The starting design is a 71-residue minibinder that lies against a family 43 glycosylhydrolase from Bacteroidota.

Target sequence: MVPEYPWEGKCVEAPSVVQFGEWMYMFYAGAYNNNPQQIGVAKSKDGIHWEKMSNKPFLSNGDRDTWNYCESGHPHIFRAPGGKTFLFFQGNDDYGKSWLLSNKRVWWHEGIPSLRK

Starting design: GSSSYREFRIRLVKKPISTEELRKVLREKFPEALEEIAEEMDLSKEEAEEALLEVIRFIRGGGEFISVEVQ

In silico complex, binder last:
């Protein structure tokens, strides 16, 4: 899988995959230089051919003055035993000088992931 | 009616640390994060510790140990 959209810059990396039914969903980090690292999502049935689910990030960096203003990346999708899913990720507001870990719950609506119920 | 779920943030630093030392740091410095993970994800306390250890090791590279600091 390669960068395709402007927000991804020259790099897509750090995949983390979860499977629901026939579909696999990959959360990945895009961009570094000049564009902040943000997180996208792609899907696949065979684990070889991936279709990006949007031309925009799934998890965008926060606004100015938020902890993840500069970077949100290195995703890890965690599937709890009860079926809930959580996206752990690292980020910063200082262009990679420090890294903080946080998470957001991922909700699923007819095979479409969302950060909102 | 919003959940009382708190968004935690844990600072990651590159410093060699054993898994058992990291577990101790998480228990001592981030007990609220462990409690929230356990409650939100329907895990025991021990399962929440293992999940967070797994995530930290995954994010900072599988073979590297990473220390954490209180925010």
């Amino acid at each position: 899988m390669v960068p395709e959209y402007p927000w991804e810059g020259k790099c897509v990396e750090a995949p983390s995959v979860v499977q629901f039914g026939e579909w696999m969903y990959m959360f990945y980090a895009g961009a570094y230089n000049n564009n902040p690292q943000q997180i996208g999502v792609a899907k696949s049935k065979d684990g070889i051919h991936w279709e990006k689910m949007s031309n925009k990030p799934f998890l965008s960096n926060g606004d100015r003055d938020t902890w993840n203003y500069c970077e949100s990346g290195h995703p890890h999708i965690f599937r709890a035993p009860g079926g809930k899913t959580f996206l752990f990720f690292q980020g910063n507001d200082d262009y990679g000088k420090s890294w903080l870990l946080s998470n957001k719950r991922v909700w699923w609506h007819e095979g479409i992931p969302s950060l909102r119920k | 009616g919003s959940s009382s779920y708190r968004e935690f943030r844990i600072r990651l630093v590159k410093k060699p640390i054993s898994t058992e030392e990291l577990r101790k740091v998480l228990r001592e410095k981030f007990p609220e994060a462990l409690e929230e993970i356990a409650e939100e994800m329907d895990l025991s306390k021990e399962e929440a510790e293992e999940a967070l250890l797994e995530v930290i090791r995954f994010i900072r590279g599988g073979g590297e140990f990473i220390s954490v600091e209180v925010q």

The binder's first strand pairs with a target strand, Ile10 and Leu12 making backbone hydrogen bonds to target Leu101 and Trp99. Binder Phe8, Met41, Leu43, Ala51 and Val55 cover a hydrophobic patch around target Phe78, Phe86 and Phe88. All structures and outcomes here are computed, not measured, with changes in binding reflecting how a model judges each variant's interface. Each candidate is made from the template, the best design so far.

## Candidate 1

Problem: Binder Arg11, on the first strand, hydrogen-bonds to target Ser98 and touches Leu100, while loop residue Leu43 rests on target Phe78 and Pro81. What follows from Arg11 to Leu and Leu43 to Ala?

Solution: Predicted binding is weaker. Leu11 still meets target Leu100 but loses the hydrogen bond, and Ala43 only grazes Pro81. Either loss could be responsible.

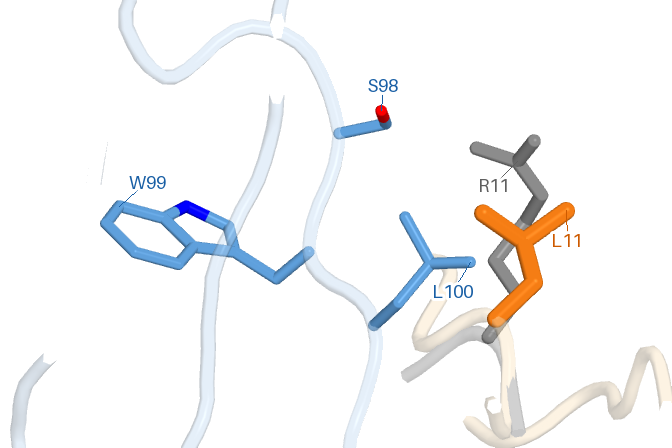
Arg11 to Leu beside target Ser98, Trp99 and Leu100, with the old side chain gray, the new one orange and target residues blue. Only one of the repeated predictions is pictured each time, with dashes for its possible hydrogen bonds; some don't hold up in repeat predictions, and the text doesn't count them.

## Candidate 2

Problem: In the binder's opening loop, Tyr5 hydrogen-bonds to target Asn103, and Phe8 lies against target Phe88 and Asn103. How do Tyr5 to Ala and Phe8 to Tyr fare?

Solution: The pair is computed to be about neutral, and the template stays. Ala5 loses contact, while Tyr8 leaves target Phe88 and hydrogen-bonds to Asn103, perhaps offsetting the losses.

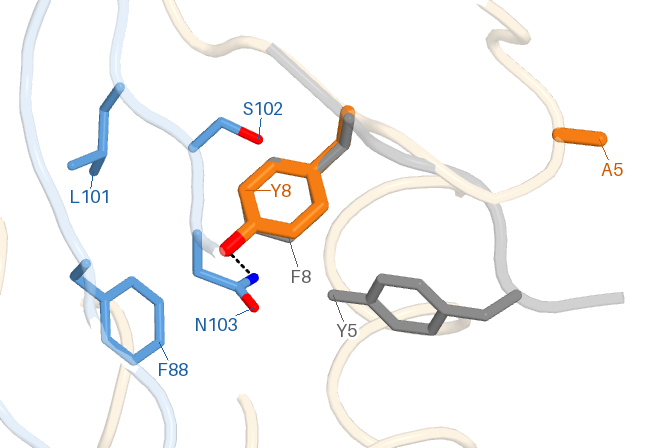
Phe8 to Tyr and Tyr5 to Ala near target Phe88 and Asn103.

## Candidate 3

Problem: Binder loop residue Glu7 hydrogen-bonds to target Ser102, and Ile56, on helix 3, touches target Leu101. What do Glu7 to His and Ile56 to Met do?

Solution: Predicted binding hardly changes, and neither is kept. The binder shifts, with His7 hydrogen-bonding to target Trp67 and Met56 just brushing Leu101. Backbone bonds to target Trp99 and Ser102 disappear, so gains and losses may cancel.

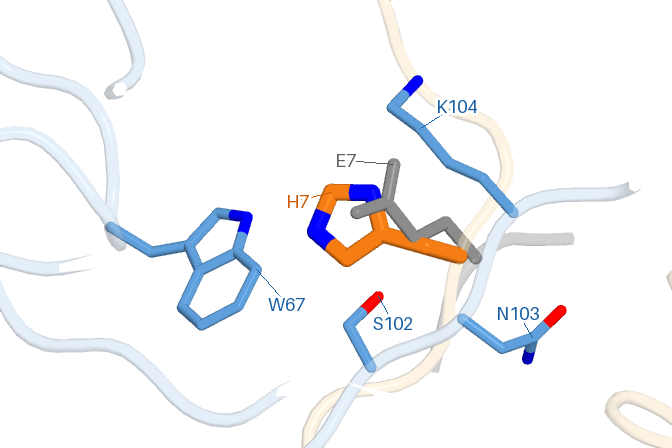
Glu7 to His near target Trp67 and Ser102.

## Candidate 4

Problem: On binder helix 3, Phe58 leans on target His76, and Arg60 has no lasting partner. What comes of Phe58 to Ala and Arg60 to Gly?

Solution: This candidate is more likely to bind, by the model, and becomes the template. Ala58 still touches target His76, suggesting that a ring is unnecessary there, and Gly60 remains unengaged. The contacts do not explain the gain.

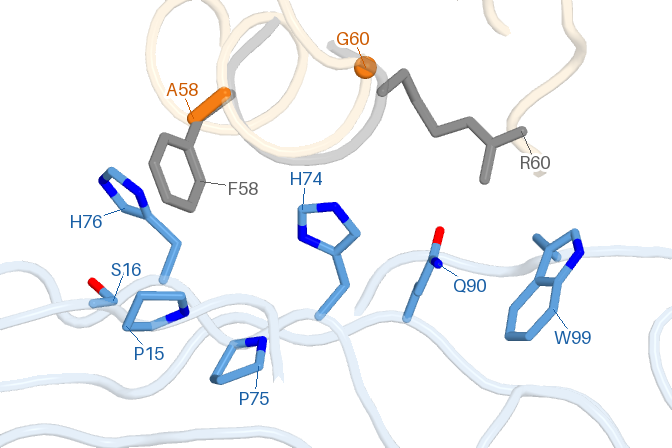
Phe58 to Ala and Arg60 to Gly with target His74, His76 and Trp99.

## Candidate 5

Problem: Binder Arg9, just before the first strand, touches target Trp67 and Leu100, and Ile10 pairs its backbone with target Leu101. What happens with Arg9 to Val and Ile10 to Tyr?

Solution: The mutations are predicted to destabilize the complex. The binder moves, Val9 misses target Trp67, and backbone bonds to target Trp99, Leu101 and Ser102 vanish. Disrupted strand pairing is the likely cost.

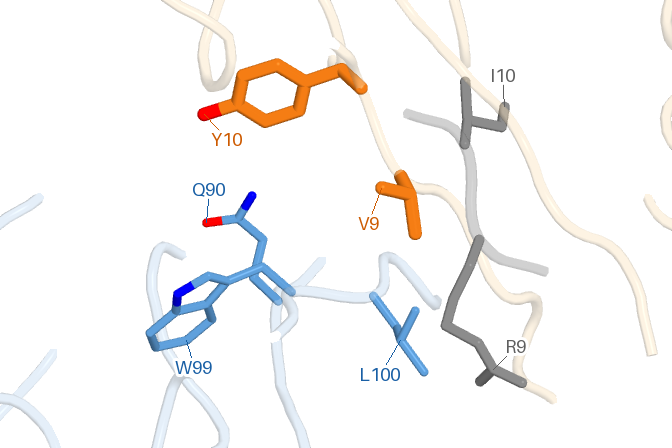
Arg9 to Val and Ile10 to Tyr near target Gln90, Trp99 and Leu100, with the old binder overlaid on the new pose.

## Candidate 6

Problem: Binder Tyr5 now has no stable contact, while Leu43 still meets target Phe78 and Pro81. How does the template take Tyr5 to Trp and Leu43 to Phe?

Solution: Predicted binding is much weaker. Yet Trp5 reaches target Asn103, and Phe43 adds Ala80 to its target partners. These added contacts leave the drop unexplained.

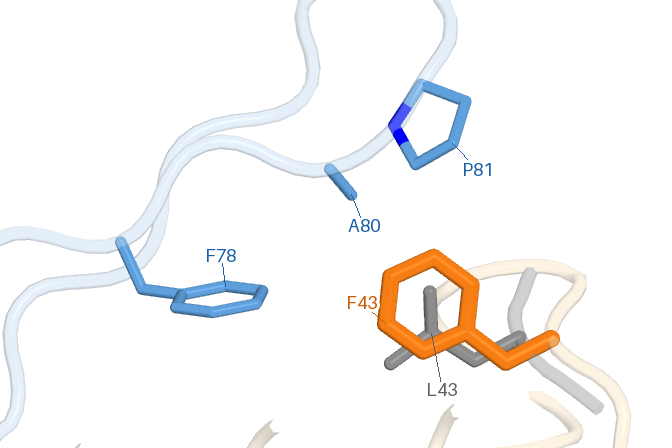
Leu43 to Phe beside target Phe78, Ala80 and Pro81.

## Candidate 7

Problem: Binder Glu7 now skims target Ser102 and Asn103, while Val55, on helix 3, sits among target His76, Phe88 and Leu101. What results from Glu7 to Val and Val55 to Ile?

Solution: The change is computed to be unfavorable. Val7 stays marginal, and Ile55 exchanges target Leu101 for Phe78. The extra carbon may fit less neatly, though position 7 could contribute.

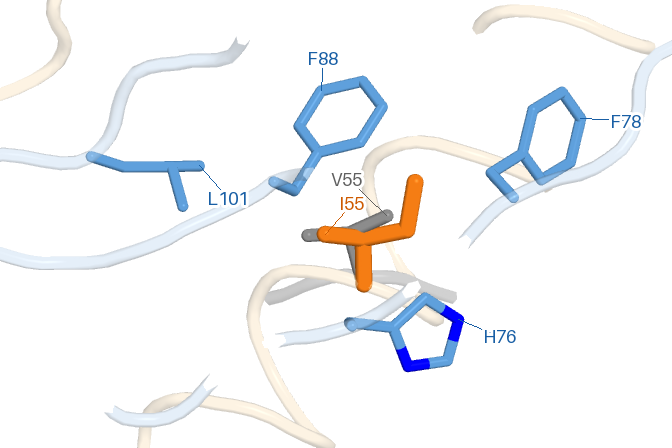
Val55 to Ile among target His76, Phe78, Phe88 and Leu101.

## Candidate 8

Problem: Binder Phe8 contacts target Phe88 and Asn103, and Ala51, on helix 3, touches target Phe78. What is the effect of Phe8 to Trp and Ala51 to Ile?

Solution: Predicted binding is much stronger, making this the template. Trp8 keeps the old contacts and spreads onto target Leu101 and Ser102, while Ile51 spans target Phe78 and Phe88. The larger side chains probably bury more hydrophobic surface, but their contributions cannot be separated.

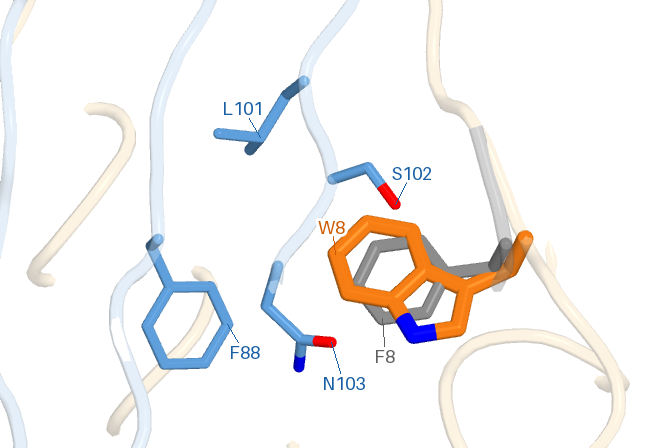
Phe8 to Trp with target Phe88, Leu101, Ser102 and Asn103.

## Candidate 9

Problem: Binder Met41, on helix 2, nestles among target Phe78, Phe86 and Phe88, and Ile51 shares Phe78 and Phe88. How do Met41 to Lys and Ile51 to Ala fare?

Solution: By the model, this candidate is far less likely to bind. Lys41 loses target Phe78, and Ala51 loses Phe88. Burying a charge among these rings is probably costly, as may be shrinking position 51.

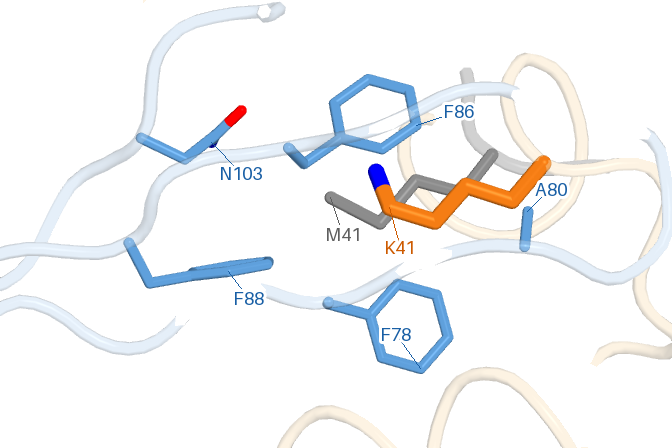
Met41 to Lys among target Phe78, Phe86 and Phe88.

## Candidate 10

Problem: Binder Leu12 and Val55 both touch target Leu101, with Val55 also meeting His76 and Phe88. What do Leu12 to Val and Val55 to Leu bring?

Solution: They are predicted to destabilize the complex greatly. Val12 keeps its backbone bond to target Trp99, but neither new side chain reaches Leu101. Shape seems to matter here, beyond being hydrophobic.

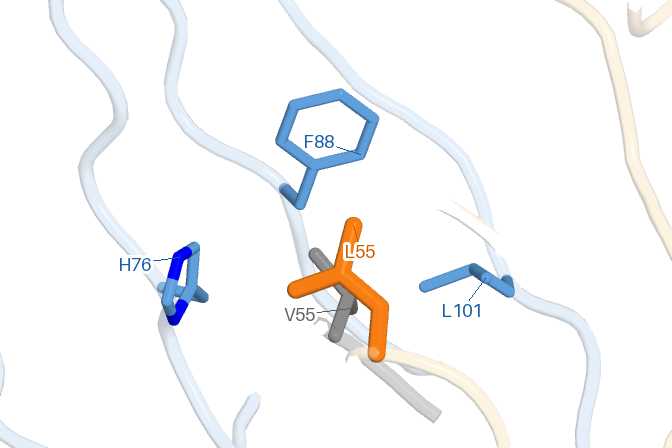
Val55 to Leu near target His76, Phe88 and Leu101.

## Candidate 11

Problem: Binder Trp8 covers target Phe88 and Leu101 through Asn103, while Met41 meets target Phe78, Phe86 and Phe88. What about Trp8 to Phe with Met41 to Lys?

Solution: The pair is computed to be highly unfavorable. Phe8 covers less, and Lys41 again loses target Phe78, though it hydrogen-bonds to Asn103. Suspicion of lysine grows, but both candidates carrying it also undo a mutation from candidate 8.

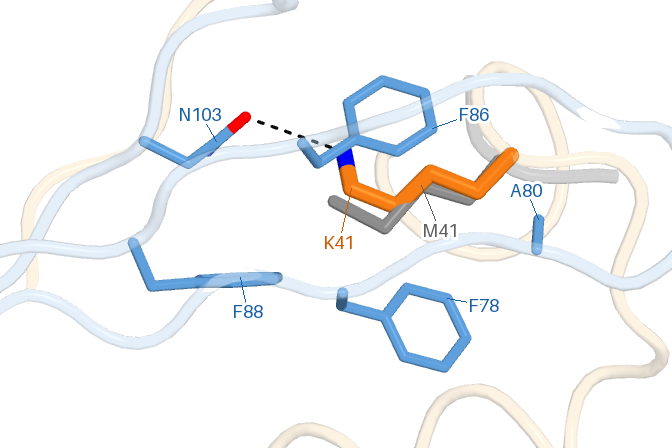
Met41 to Lys with target Phe78, Phe86, Phe88 and Asn103.

## Candidate 12

Problem: On binder helix 3, Glu54 hydrogen-bonds to target His76, and Val55 touches target His76, Phe88 and Leu101. What follows from Glu54 to Ser and Val55 to Tyr?

Solution: Predicted binding weakens sharply. Ser54 loses contact, while Tyr55 hydrogen-bonds to the target backbone at His74, Phe89 and Gln90. Those bonds may not repay a crowded ring or the missing glutamate.

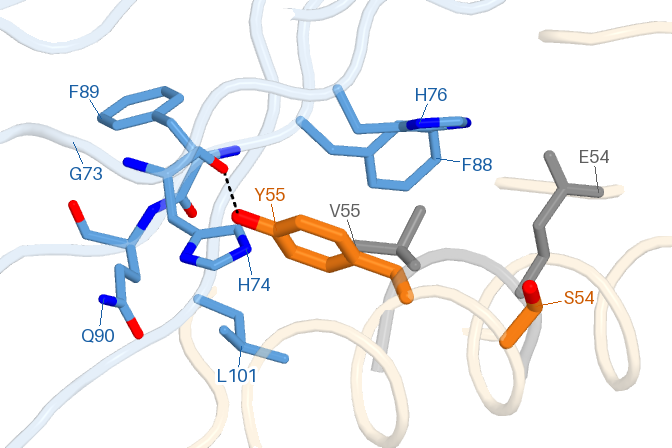
Val55 to Tyr and Glu54 to Ser near target His74, His76, Phe89 and Gln90.

## Candidate 13

Problem: Binder Ile10 holds target Leu101 through its backbone, and terminal Gln71 grazes target Leu100. What comes of Ile10 to Met and Gln71 to Arg?

Solution: The candidate is about as likely to bind, by the model, and is not carried forward. Met10 keeps the pairing and leans on target Leu101, and Arg71 forms a salt bridge with target Asp93. Such a bridge at a chain end may be worth little.

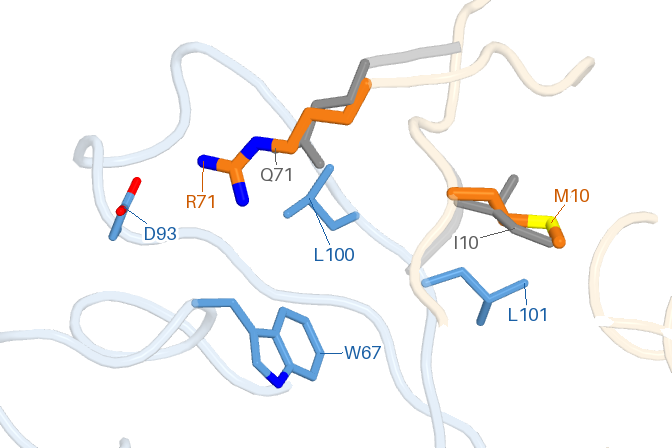
Ile10 to Met and Gln71 to Arg near target Asp93, Leu100 and Leu101.

## Candidate 14

Problem: Binder Trp8 lies across target Phe88 and Leu101 through Asn103, and Ile59, on helix 3, touches target His74 and Gln90. What happens with Trp8 to His and Ile59 to Gln?

Solution: Predicted binding is weaker. His8 scarcely reaches the target, and Gln59 hydrogen-bonds to target Gln90 but leaves His74. Reduced nonpolar coverage is a plausible cause.

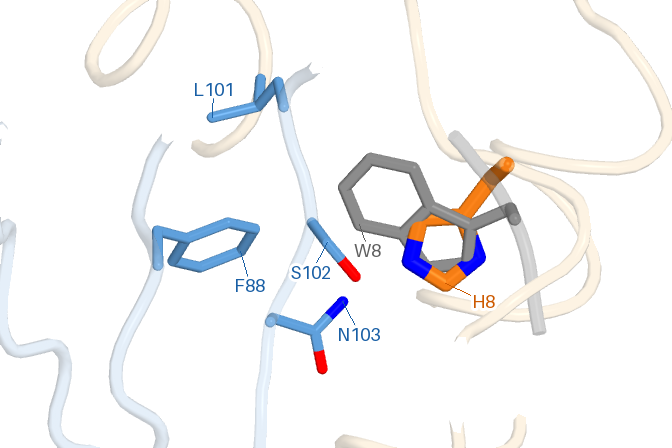
Trp8 to His beside target Phe88, Leu101 and Asn103.

## Candidate 15

Problem: Binder Leu12 rests against target Leu101, and Ile51 against target Phe78 and Phe88. How does the template take Leu12 to Ala and Ile51 to Met?

Solution: The complex is predicted to be strongly destabilized. Met51 retains both rings, but Ala12 loses target Leu101, and binder Trp8 loses its close fit along target Leu101 through Asn103. The harm may therefore extend beyond the mutated positions.

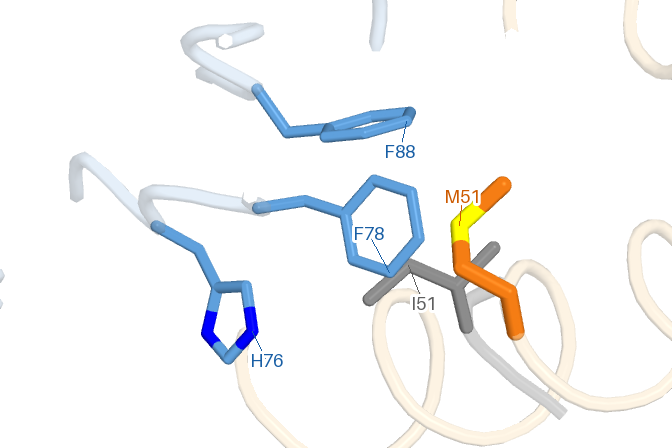
Ile51 to Met near target His76, Phe78 and Phe88.

## Candidate 16

Problem: Binder Met41 meets target Phe78, Phe86 and Phe88, while Leu43 meets target Phe78 and Pro81. What results from Met41 to Trp and Leu43 to Phe?

Solution: Binding is far less likely, by the model. Trp41 adds target Ala80, Phe43 trades Phe78 for Ala80, and binder Glu54 releases target His76. The bulky rings may disturb how the helices sit.

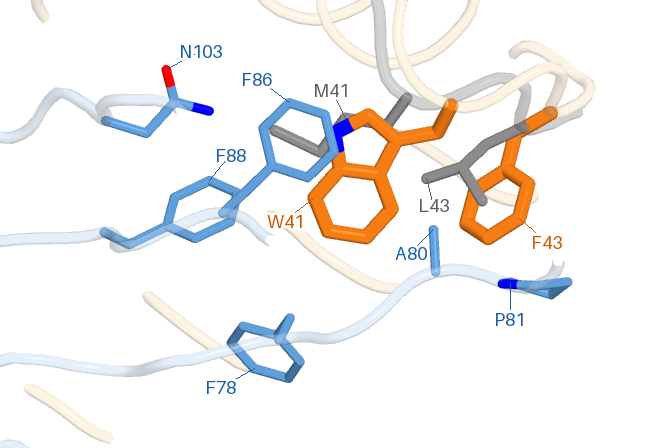
Met41 to Trp and Leu43 to Phe with target Phe78, Ala80, Pro81 and Phe86.

## Candidate 17

Problem: Binder Arg9 touches target Trp67, and Ala58 now only brushes target His74 and His76. What do Arg9 to Phe and Ala58 to Glu do?

Solution: Predicted binding is essentially unchanged, so the template stands. Phe9 adds target Leu100 and Ser102. Glu58 hydrogen-bonds to target His76 as binder Glu54 loses that bond, possibly an even exchange.

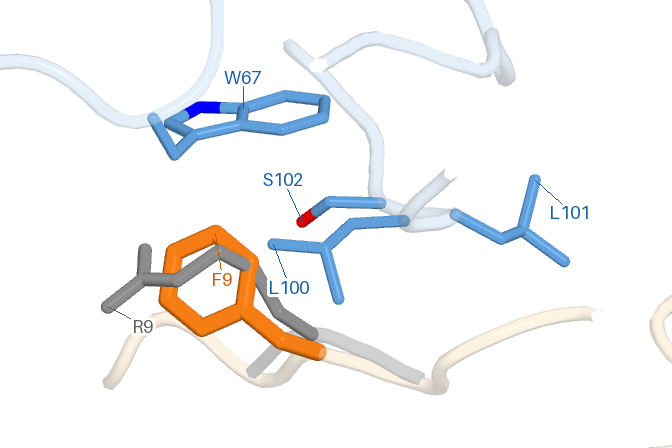
Arg9 to Phe beside target Trp67, Leu100 and Ser102.

## Candidate 18

Problem: Binder Leu12 contacts target Leu101, and Ile59 contacts target His74 and Gln90. What is the effect of Leu12 to Val and Ile59 to Ser?

Solution: The mutations are computed to be very unfavorable. Both new residues meet target Gln90, but Val12 leaves Leu101 and Ser59 leaves His74. Binder Trp8 also loses target Phe88 and Leu101, suggesting a looser hydrophobic cluster.

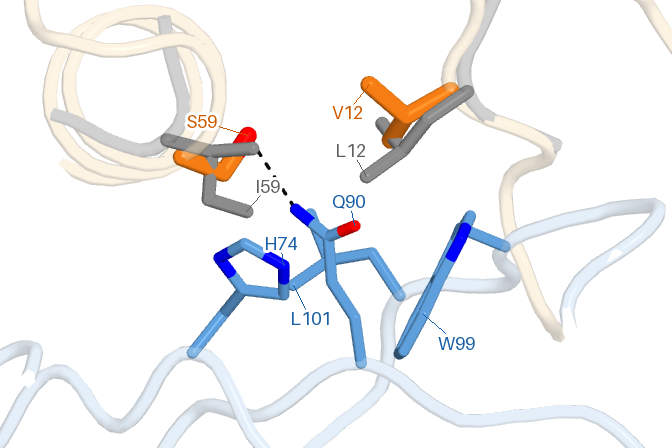
Leu12 to Val and Ile59 to Ser near target His74, Gln90, Trp99 and Leu101.

## What the predictions favor

The best design is candidate 8, with much stronger predicted binding than the start. It carries Phe8 to Trp, Ala51 to Ile, Phe58 to Ala and Arg60 to Gly.

Final design: GSSSYREWRIRLVKKPISTEELRKVLREKFPEALEEIAEEMDLSKEEAEEILLEVIRAIGGGGEFISVEVQ

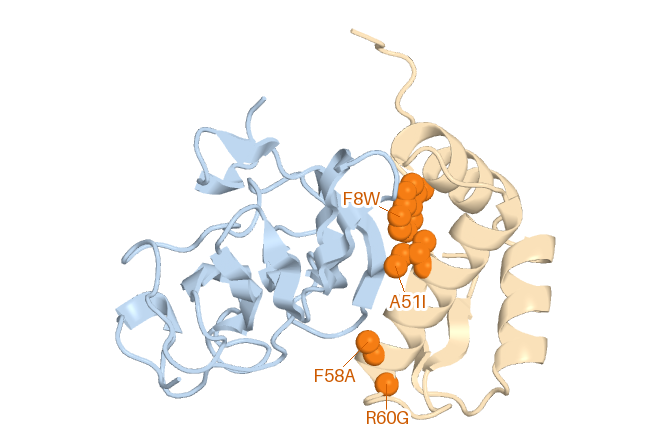
The final complex, with the target pale blue, the binder pale orange and side chains that differ from the start as orange spheres.

Because mutations come in pairs, preferences at single positions are inferences. The predictions favor a closely fitted nonpolar cover over target Phe78, Phe86, Phe88 and Leu101. On the binder, that means a broad aromatic at 8, leucine at 12 and 43, flexible methionine at 41, isoleucine at 51 and compact valine at 55. Around this core, they favor backbone pairing at binder positions 10 and 12, a glutamate bonded to target His76, and binder Ile59 against target His74 and Gln90.

The changes to avoid appear to be a charge at binder position 41, large rings at 41 or 43, anything bigger than valine at 55, smaller side chains at 8, 12 or 51, and polar ones at 59. Extra contacts alone do not ensure stronger predicted binding, especially when the core loses its fit.